# Designing a minibinder against MutT

The target is the DNA mismatch repair protein MutT from Actinocatenispora sera.

Target sequence: MRRIAAVAGILVRDDRLLLVRQQFRVRGFWSLPGGTVEDGESLLAALSRELVEETGLRPGPVVRLAHVTELCTPSFLSTAHVFVVAGWSAVDGFAGDPAGEVVASEFVPLSTARERIATLPFPAMREPLLGYLSGDTDRFYSYVADGSLTEARRTVPG

Starting binder: SMEELKKIAQKGLELIDKDPKAAAKLFSKAIEEADKESAKKLVEMIDEAMKKASKRSVEMLMYVSDDLRQKVKQ

Predicted structure:
């Protein structure tokens, strides 16, 4: 079983949440900016790199943990650390995601964000973020998917 | 054909680290053209590749595998 670390960022300004549009499939989806942590990379270094690459925004020094999400499948176990980023600056010359997977980034009103996130087909991405936006104090979510990621279910000890 | 789809997906796997945008297009084509039986075989190929994929590429392969699994259910 392969182990994967990931990070994501929650950036809120003026009651707007930063979302990115992933365009890997024929029809894309909106999610938090983020991605996989590379070898030799700390979680915060990965957060900075992904934010700059996907959105052209460089996070400042003040971050805190929103929650951690674990996803266990037959092929991999992933752990995503989701951070709240208090401030950021724009980088000069941003030309878009070099991998071509993120095609847009946008600060959207929280009501729009909730609607978009509610349509995410992946419970392990959708449920923790909706909980956060609704004031949920849970800090840890664990999911199992035996088949499709759209059928992941939240688990508890035992 | 199943052989043609396997060649498309294999080319995507060969490109994924060097040109992920081109790889994504090849995977999208294979997913769109797959029927239930070919999708089953492609899932096996992608899941096996995911075991050794770079950390950069593993996320794309997760989504490719999931899209193929949706085809298997149809």

All structures here are predicted, and every verdict on binding is computed from them rather than measured.

## K55P/D66E

Problem: Binder K55 touches target E38 and forms a salt bridge with D39, while binder D66 hydrogen-bonds to target S148 and the L149 backbone. What happens with proline and a longer acid?

Solution: The variant comes out far ahead in the prediction and becomes the baseline, the best design so far. P55 meets target R2 and makes a backbone hydrogen bond to T36. E66 keeps the aspartate's bonds and also reaches target F122. Proline may steady the start of helix 4 while glutamate adds reach, but their contributions cannot be separated.

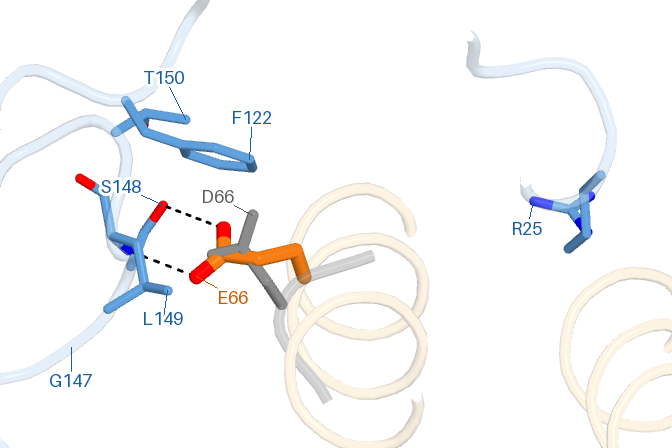
D66E near target F122, S148 and L149, with the old side chain gray, the new one orange and target residues blue. In every panel, a dashed line is a polar contact in that particular model; the text goes by what most predictions agree on, which may be fewer bonds.

## M50D/E59Y

Problem: Binder M50 rests against target S75 and F76, and binder E59 sits near the like-charged target E101. Is moving the acid from 59 to 50 a good trade?

Solution: By the model, this variant is far less likely to bind. Y59 touches target A6 and hydrogen-bonds to S78, but D50 holds only a backbone bond to target R2. Losing the nonpolar cover over F76 may outweigh any relief of repulsion.

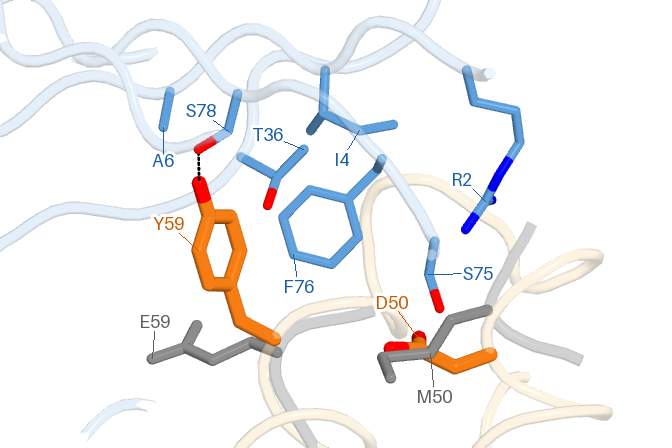
E59Y and M50D with target R2, A6, S75, F76 and S78.

## A24D/S65E

Problem: Binder A24 grazes target F24, and binder S65 has no lasting contact. What do acids do here?

Solution: The pair comes out behind in the prediction. D24 lies against target F24 and R25 and bonds to the R25 backbone, while E65 finds no partner. Binder P55 loses its contact with target R2 and its bond to T36. The contacts do not show which replacement is responsible.

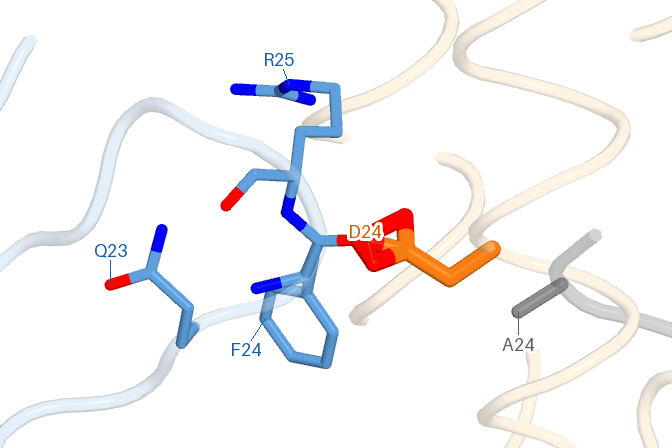
A24D beside target Q23, F24 and R25.

## K21W/R56Y/E66I

Problem: Binder K21 skims target P98 to G100, R56 makes a backbone bond to target T36, and E66 bonds to target S148 and L149. Can hydrophobic residues take their places?

Solution: The variant falls far behind in the prediction, with no reliable placement from which to read contacts. Isoleucine cannot make glutamate's side-chain hydrogen bonds, which may contribute, as may either aromatic ring.

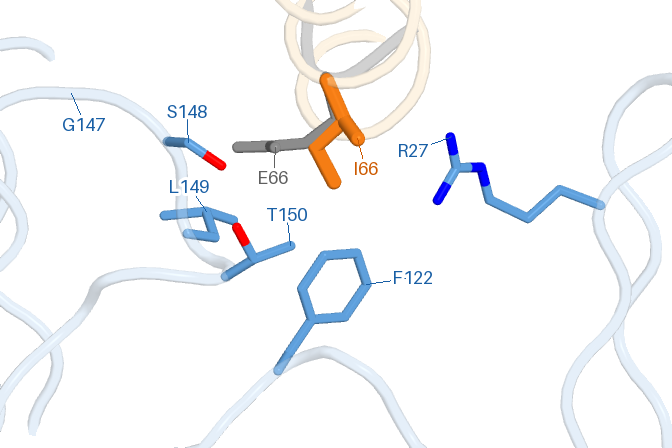
E66I laid onto the earlier design's pose, near target F122, S148 and L149.

## E66H/D67A

Problem: Binder E66 bonds to the target's S148–L149 loop, and binder D67 forms salt bridges with target R25 and R27. How does the design fare without these acids?

Solution: It is less likely to bind, by the model. H66 touches target P121, F122 and T150 without the hydrogen bonds, and A67 only brushes target V26. The lost polar pairings are a plausible cause.

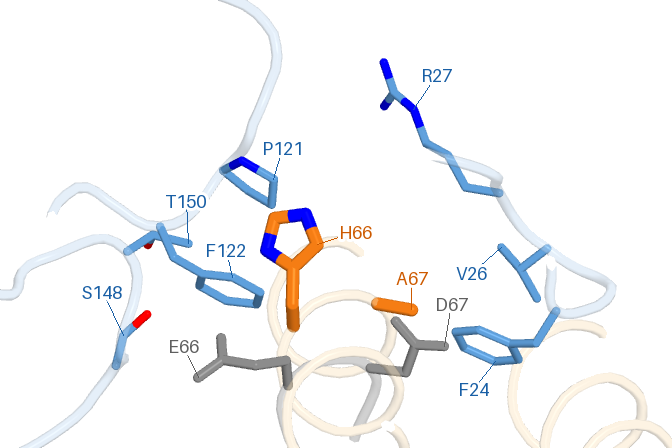
E66H and D67A with target V26, R27, P121, F122 and T150.

## D47A/E66Q

Problem: Binder D47 makes a backbone bond to target S75, and binder E66 bonds to target S148 and L149. What follows when both become neutral?

Solution: The prediction puts this variant far behind. A47 keeps the backbone bond. Q66 touches target F122 and T150 but drops glutamate's hydrogen bonds. The shapes are similar, so the loop may prefer a charged acceptor, although D47A could also matter.

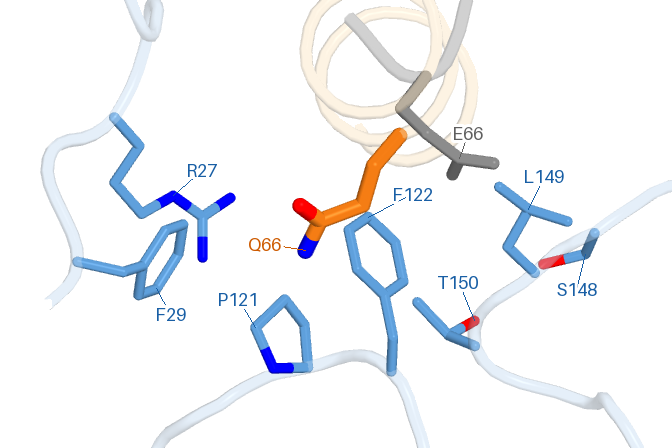
E66Q near target F122, S148, L149 and T150.

## E32W/P55W

Problem: Binder E32 is at the fringe of target R25, while binder P55 touches target R2 and bonds to T36. Is there a place for tryptophan at each?

Solution: Binding is far less likely, by the model. W32 has no stable contact. W55 keeps the T36 bond but lies against target E38 and D39, and binder D47, M50 and K51 all let go of target S75. The large ring may displace this end of the binder.

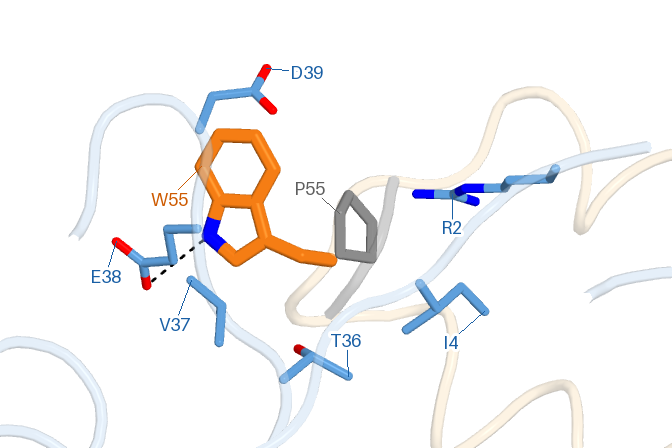
P55W among target R2, T36, E38 and D39.

## K51R/R69G

Problem: Binder K51 leans on target S75, and binder R69 on target G147 and S148. What comes of enlarging one side chain and removing the other?

Solution: The result is far behind the baseline in the prediction. R51 still touches S75, but G69 has no lasting contact, and binder P55 loses target R2 and T36. Glycine tends to destabilize helices, so it may also loosen the support for nearby binder E66.

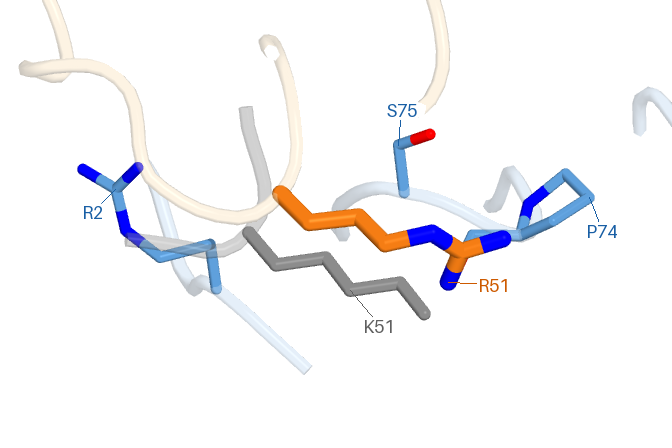
K51R with target R2, P74 and S75.

## S28E/P55K/E66D

Problem: Binder S28 touches target R25, P55 meets target R2 and T36, and E66 spans target F122, S148 and L149. What if 55 and 66 revert while 28 becomes acidic?

Solution: This combination is far less likely to bind, by the model. E28 only skims target F24 to V26. K55 regains its salt bridge to target D39, and D66 keeps the loop bonds but misses F122. This fits a preference for the P55 and E66 pair, though S28E clouds the comparison.

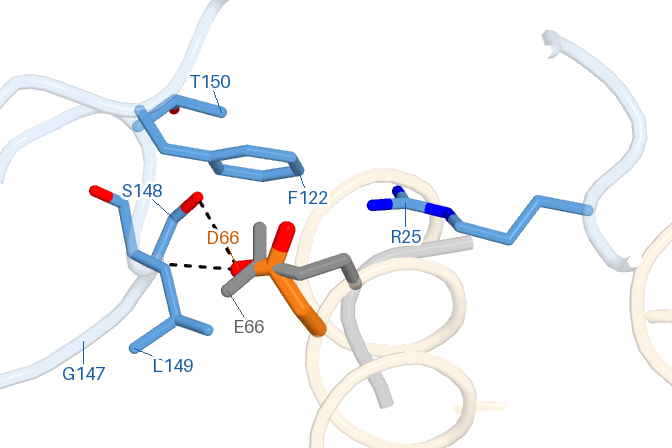
E66D beside target F122, S148 and L149.

## D47S/R56W

Problem: Binder D47 and R56 make backbone bonds to target S75 and T36, respectively, and R56 lies near the like-charged target R49. Do their side chains matter?

Solution: The variant comes out far behind in the prediction and cannot be placed with confidence. Both variants with an aromatic residue at 56 share this fate, suggesting a poor fit for rings there, though neither tests that alone.

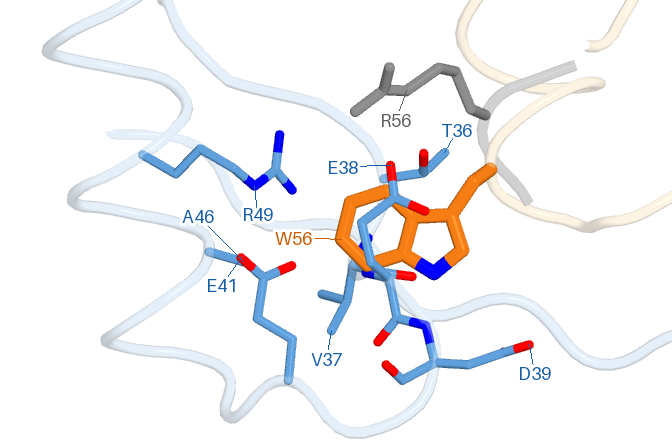
R56W laid onto the earlier design's pose, near target T36, E38, D39 and R49.

## E32N/A53S/E66Q

Problem: Binder E32 grazes target R25, A53 makes a backbone bond to target R2, and E66 holds the target's S148–L149 loop. How do neutral polar residues compare?

Solution: By the model, they leave the design far less likely to bind, and its pose shifts. N32 bonds to target R25, S53 only brushes target F76, and Q66 bonds to target R27. Binder M50 leaves target S75 and F76. Glutamine again misses the loop bonds, which may help fix the binder's position.

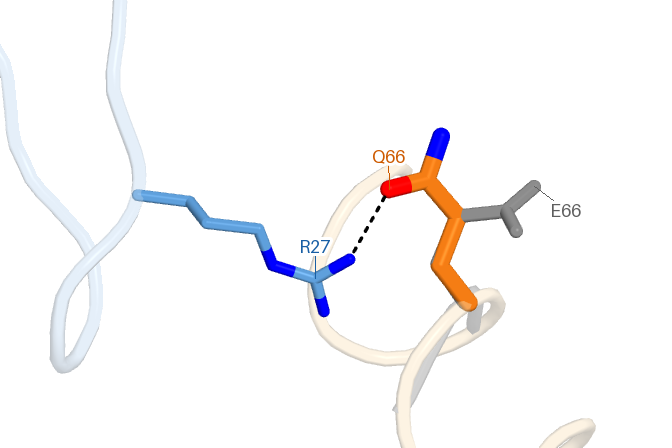
E66Q near target R27, with the old binder laid onto the new pose.

## L13I/K25D/R69Q

Problem: Binder L13 and K25 have no steady partners on the target, while binder R69 touches target G147 and S148. What does replacing all three do?

Solution: The variant comes out about level in the prediction, so the baseline stays. I13 and D25 remain out of contact, and Q69 touches target S148 and bonds to its backbone. Position 69 apparently can do without a positive charge when a polar side chain still reaches the loop.

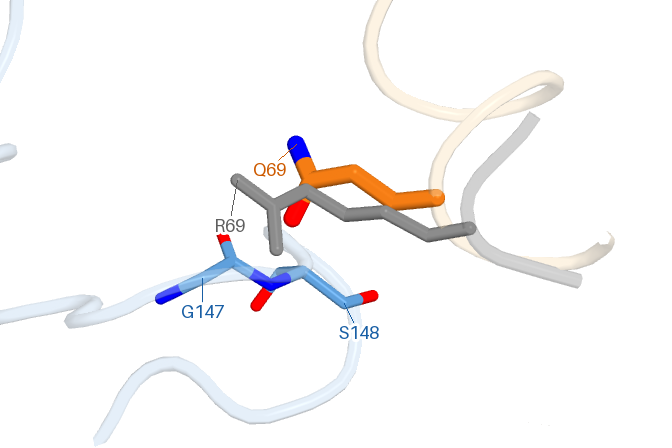
R69Q beside target G147 and S148.

## A24D/A53V/R56K

Problem: Binder A24 brushes target F24, A53 makes a backbone bond to target R2, and R56 makes one to target T36. How does D24 fare in this company?

Solution: This variant is more likely to bind, by the model, and all three replacements enter the baseline. D24 again meets target F24 and R25 and bonds to the R25 backbone. V53 keeps the R2 bond, while K56 only grazes T36. Binder M62 gains target F122, and Y63 gains target P121, suggesting closer seating of helix 4. D24 made the same contacts in a losing variant, so they alone cannot explain the gain.

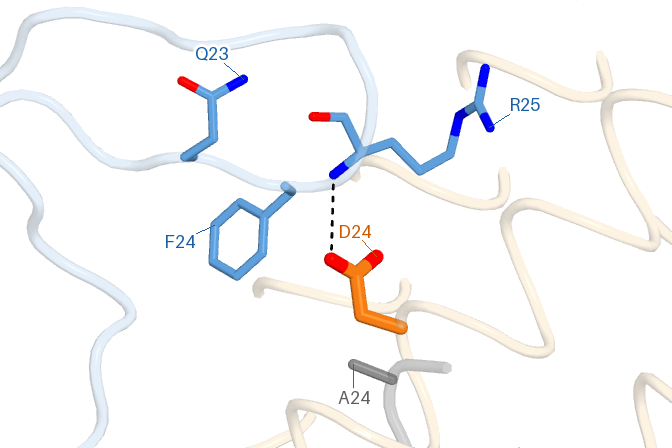
A24D with target Q23, F24 and R25.

## K6Y/M62L

Problem: Binder K6 makes no lasting contact, and binder M62 lies against target F76, F122 and L149. What changes with tyrosine and leucine?

Solution: The pair lands far behind in the prediction. Y6 stays out of contact, and L62 keeps F76 and L149 but loses F122. Binder Y63 also loses target P121. Branched leucine may lack the reach and flexibility of methionine, though an indirect effect of K6Y remains possible.

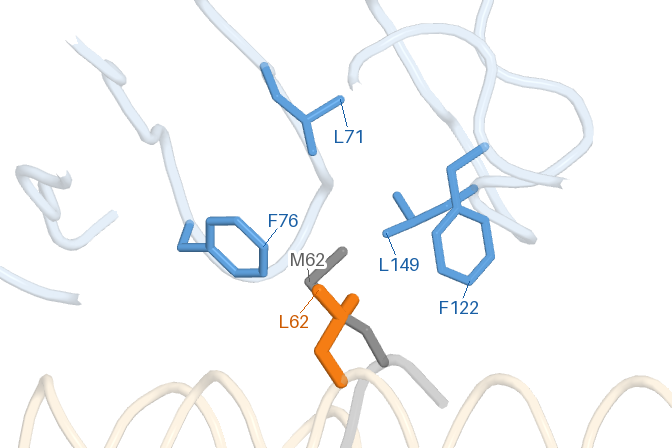
M62L among target L71, F76, F122 and L149.

## V53I/K56I

Problem: Binder V53 makes a backbone bond to target R2, and binder K56 skims target T36. What does isoleucine offer at each?

Solution: The model makes this variant less likely to bind. I53 keeps the R2 bond and I56 settles against T36, while binder Y63 loses target P121. These small changes do not clearly explain the decline.

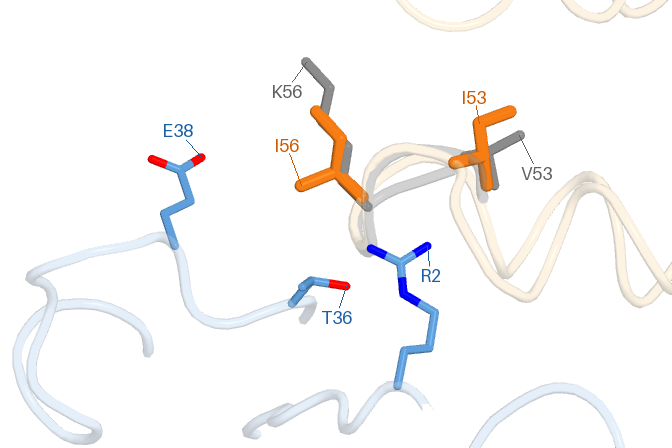
V53I and K56I with target R2, T36 and E38.

## I31E/M62W

Problem: Binder I31 touches target R25, and binder M62 bridges target F76, F122 and L149. Do an acid and a large ring suit these neighbors?

Solution: In the prediction, the variant comes out far behind. E31 forms a salt bridge with R25, but W62 keeps only F76. As with leucine, position 62 loses target F122 and binder Y63 loses target P121, so side-chain shape probably matters more here than size.

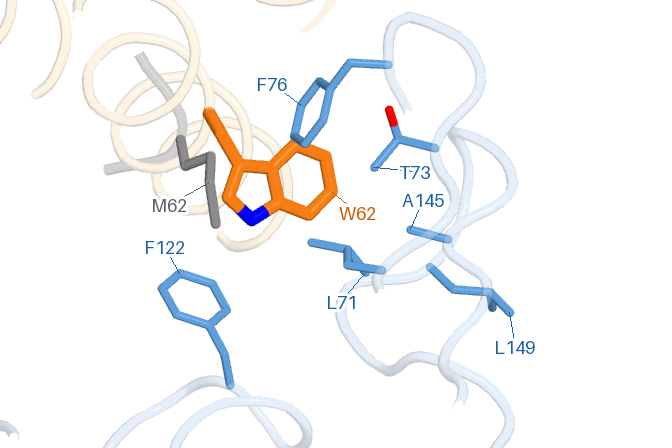
M62W among target L71, F76, F122 and L149.

## K52R/E59L

Problem: Binder K52 is just within reach of target R2, and binder E59 of target Q22 and M125. What do arginine and leucine bring?

Solution: The variant comes out ahead in the prediction, and both replacements join the baseline. R52 still only grazes R2, while L59 rests against target F29. Binder P55 gains contact with target T36, and M62 loses target F76. Trading a charge for a nonpolar group beside an aromatic ring is a plausible benefit, though it is not tested alone.

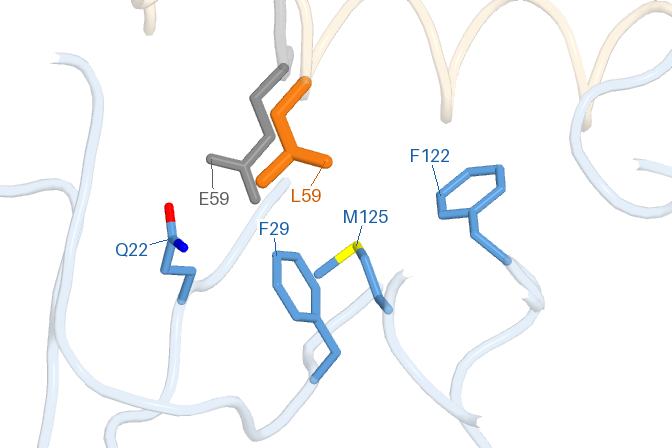
E59L near target Q22, F29, F122 and M125.

## E32K/Y63V

Problem: Binder E32 now has no steady contact, whereas binder Y63 touches target F24, R27, F29, P121 and F122. What do a charge reversal and a smaller side chain do?

Solution: By the model, the variant is about as likely to bind, and the baseline stands. K32 finds no partner, and V63 keeps all of tyrosine's neighbors except P121. This patch seems to accept a nonpolar side chain without a ring.

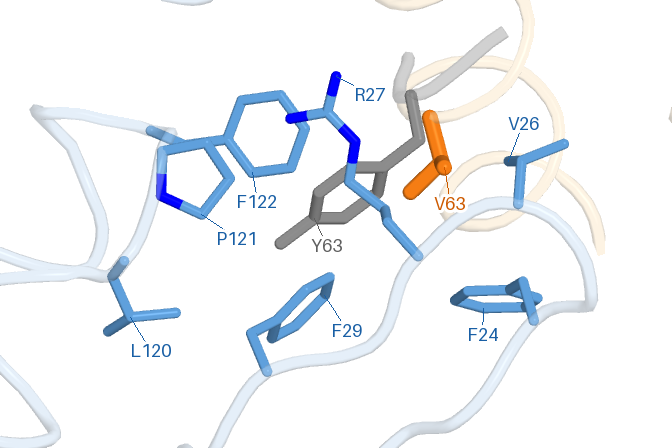
Y63V among target F24, R27, F29, P121 and F122.

## M2E/L15I

Problem: Binder M2 and L15, in helix 1, have no lasting contact with the target. Does replacing them register?

Solution: The prediction is essentially unchanged, and neither replacement is kept. E2 and I15 also stay clear of the target, which probably explains the tie.

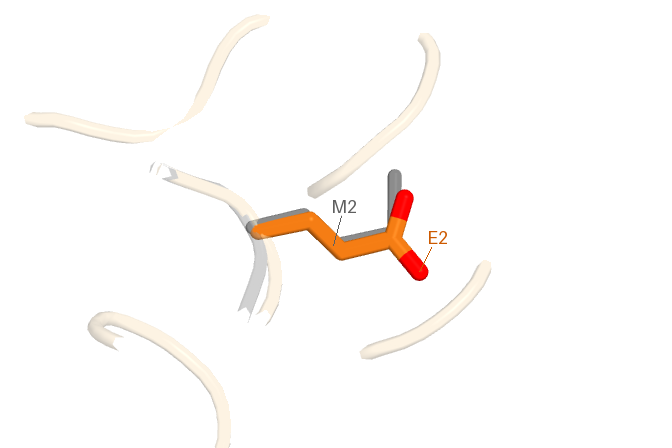
M2E, with no target residue close enough to be drawn.

## What the predictions favor

The best design carries A24D/K52R/A53V/K55P/R56K/E59L/D66E. Its interface is predicted with confidence, and by the model it is far more likely to bind than the start.

Final binder: SMEELKKIAQKGLELIDKDPKAADKLFSKAIEEADKESAKKLVEMIDEAMKRVSPKSVLMLMYVSEDLRQKVKQ

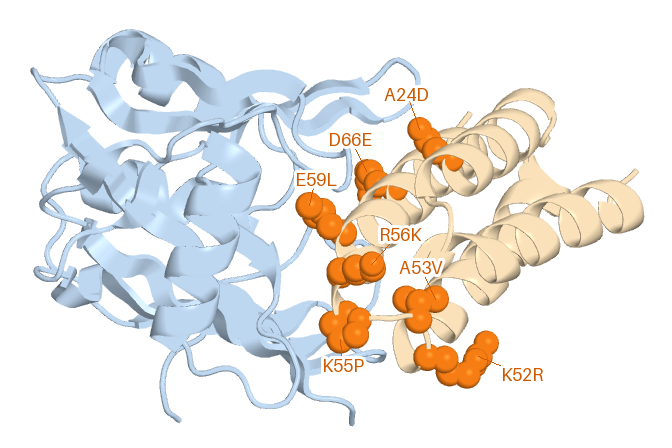
The final complex, with the target pale blue, the binder pale orange and side chains that differ from the start as orange spheres.

The predictions favor a nonpolar face on binder helix 4. P55 and V58 cover target I4, L59 meets target F29, M60 meets target F24, and M62 touches target F122 and L149. Position 63 sits among target F24, F29 and F122, where tyrosine or valine serves.

Polar residues complete that helix. Glutamate is favored at 66, finally bonding to target S148 and T150. Binder D67 pairs with target R27, K73 pairs with target E151, and 69 accepts arginine or glutamine beside target S148. On one flank, binder D24 and S28 hydrogen-bond to target R25. On the other, binder D47, M50, K51 and V53 make backbone bonds to target S75 or R2, with M50 covering target F76.

Most replacements come in groups, so the warnings are inferences. The predictions argue against anything tried in place of E66 or M62, large rings at 55 or 56, aspartate at 50, alanine at 67 and glycine at 69, even when the variant gains a hydrogen bond or salt bridge elsewhere.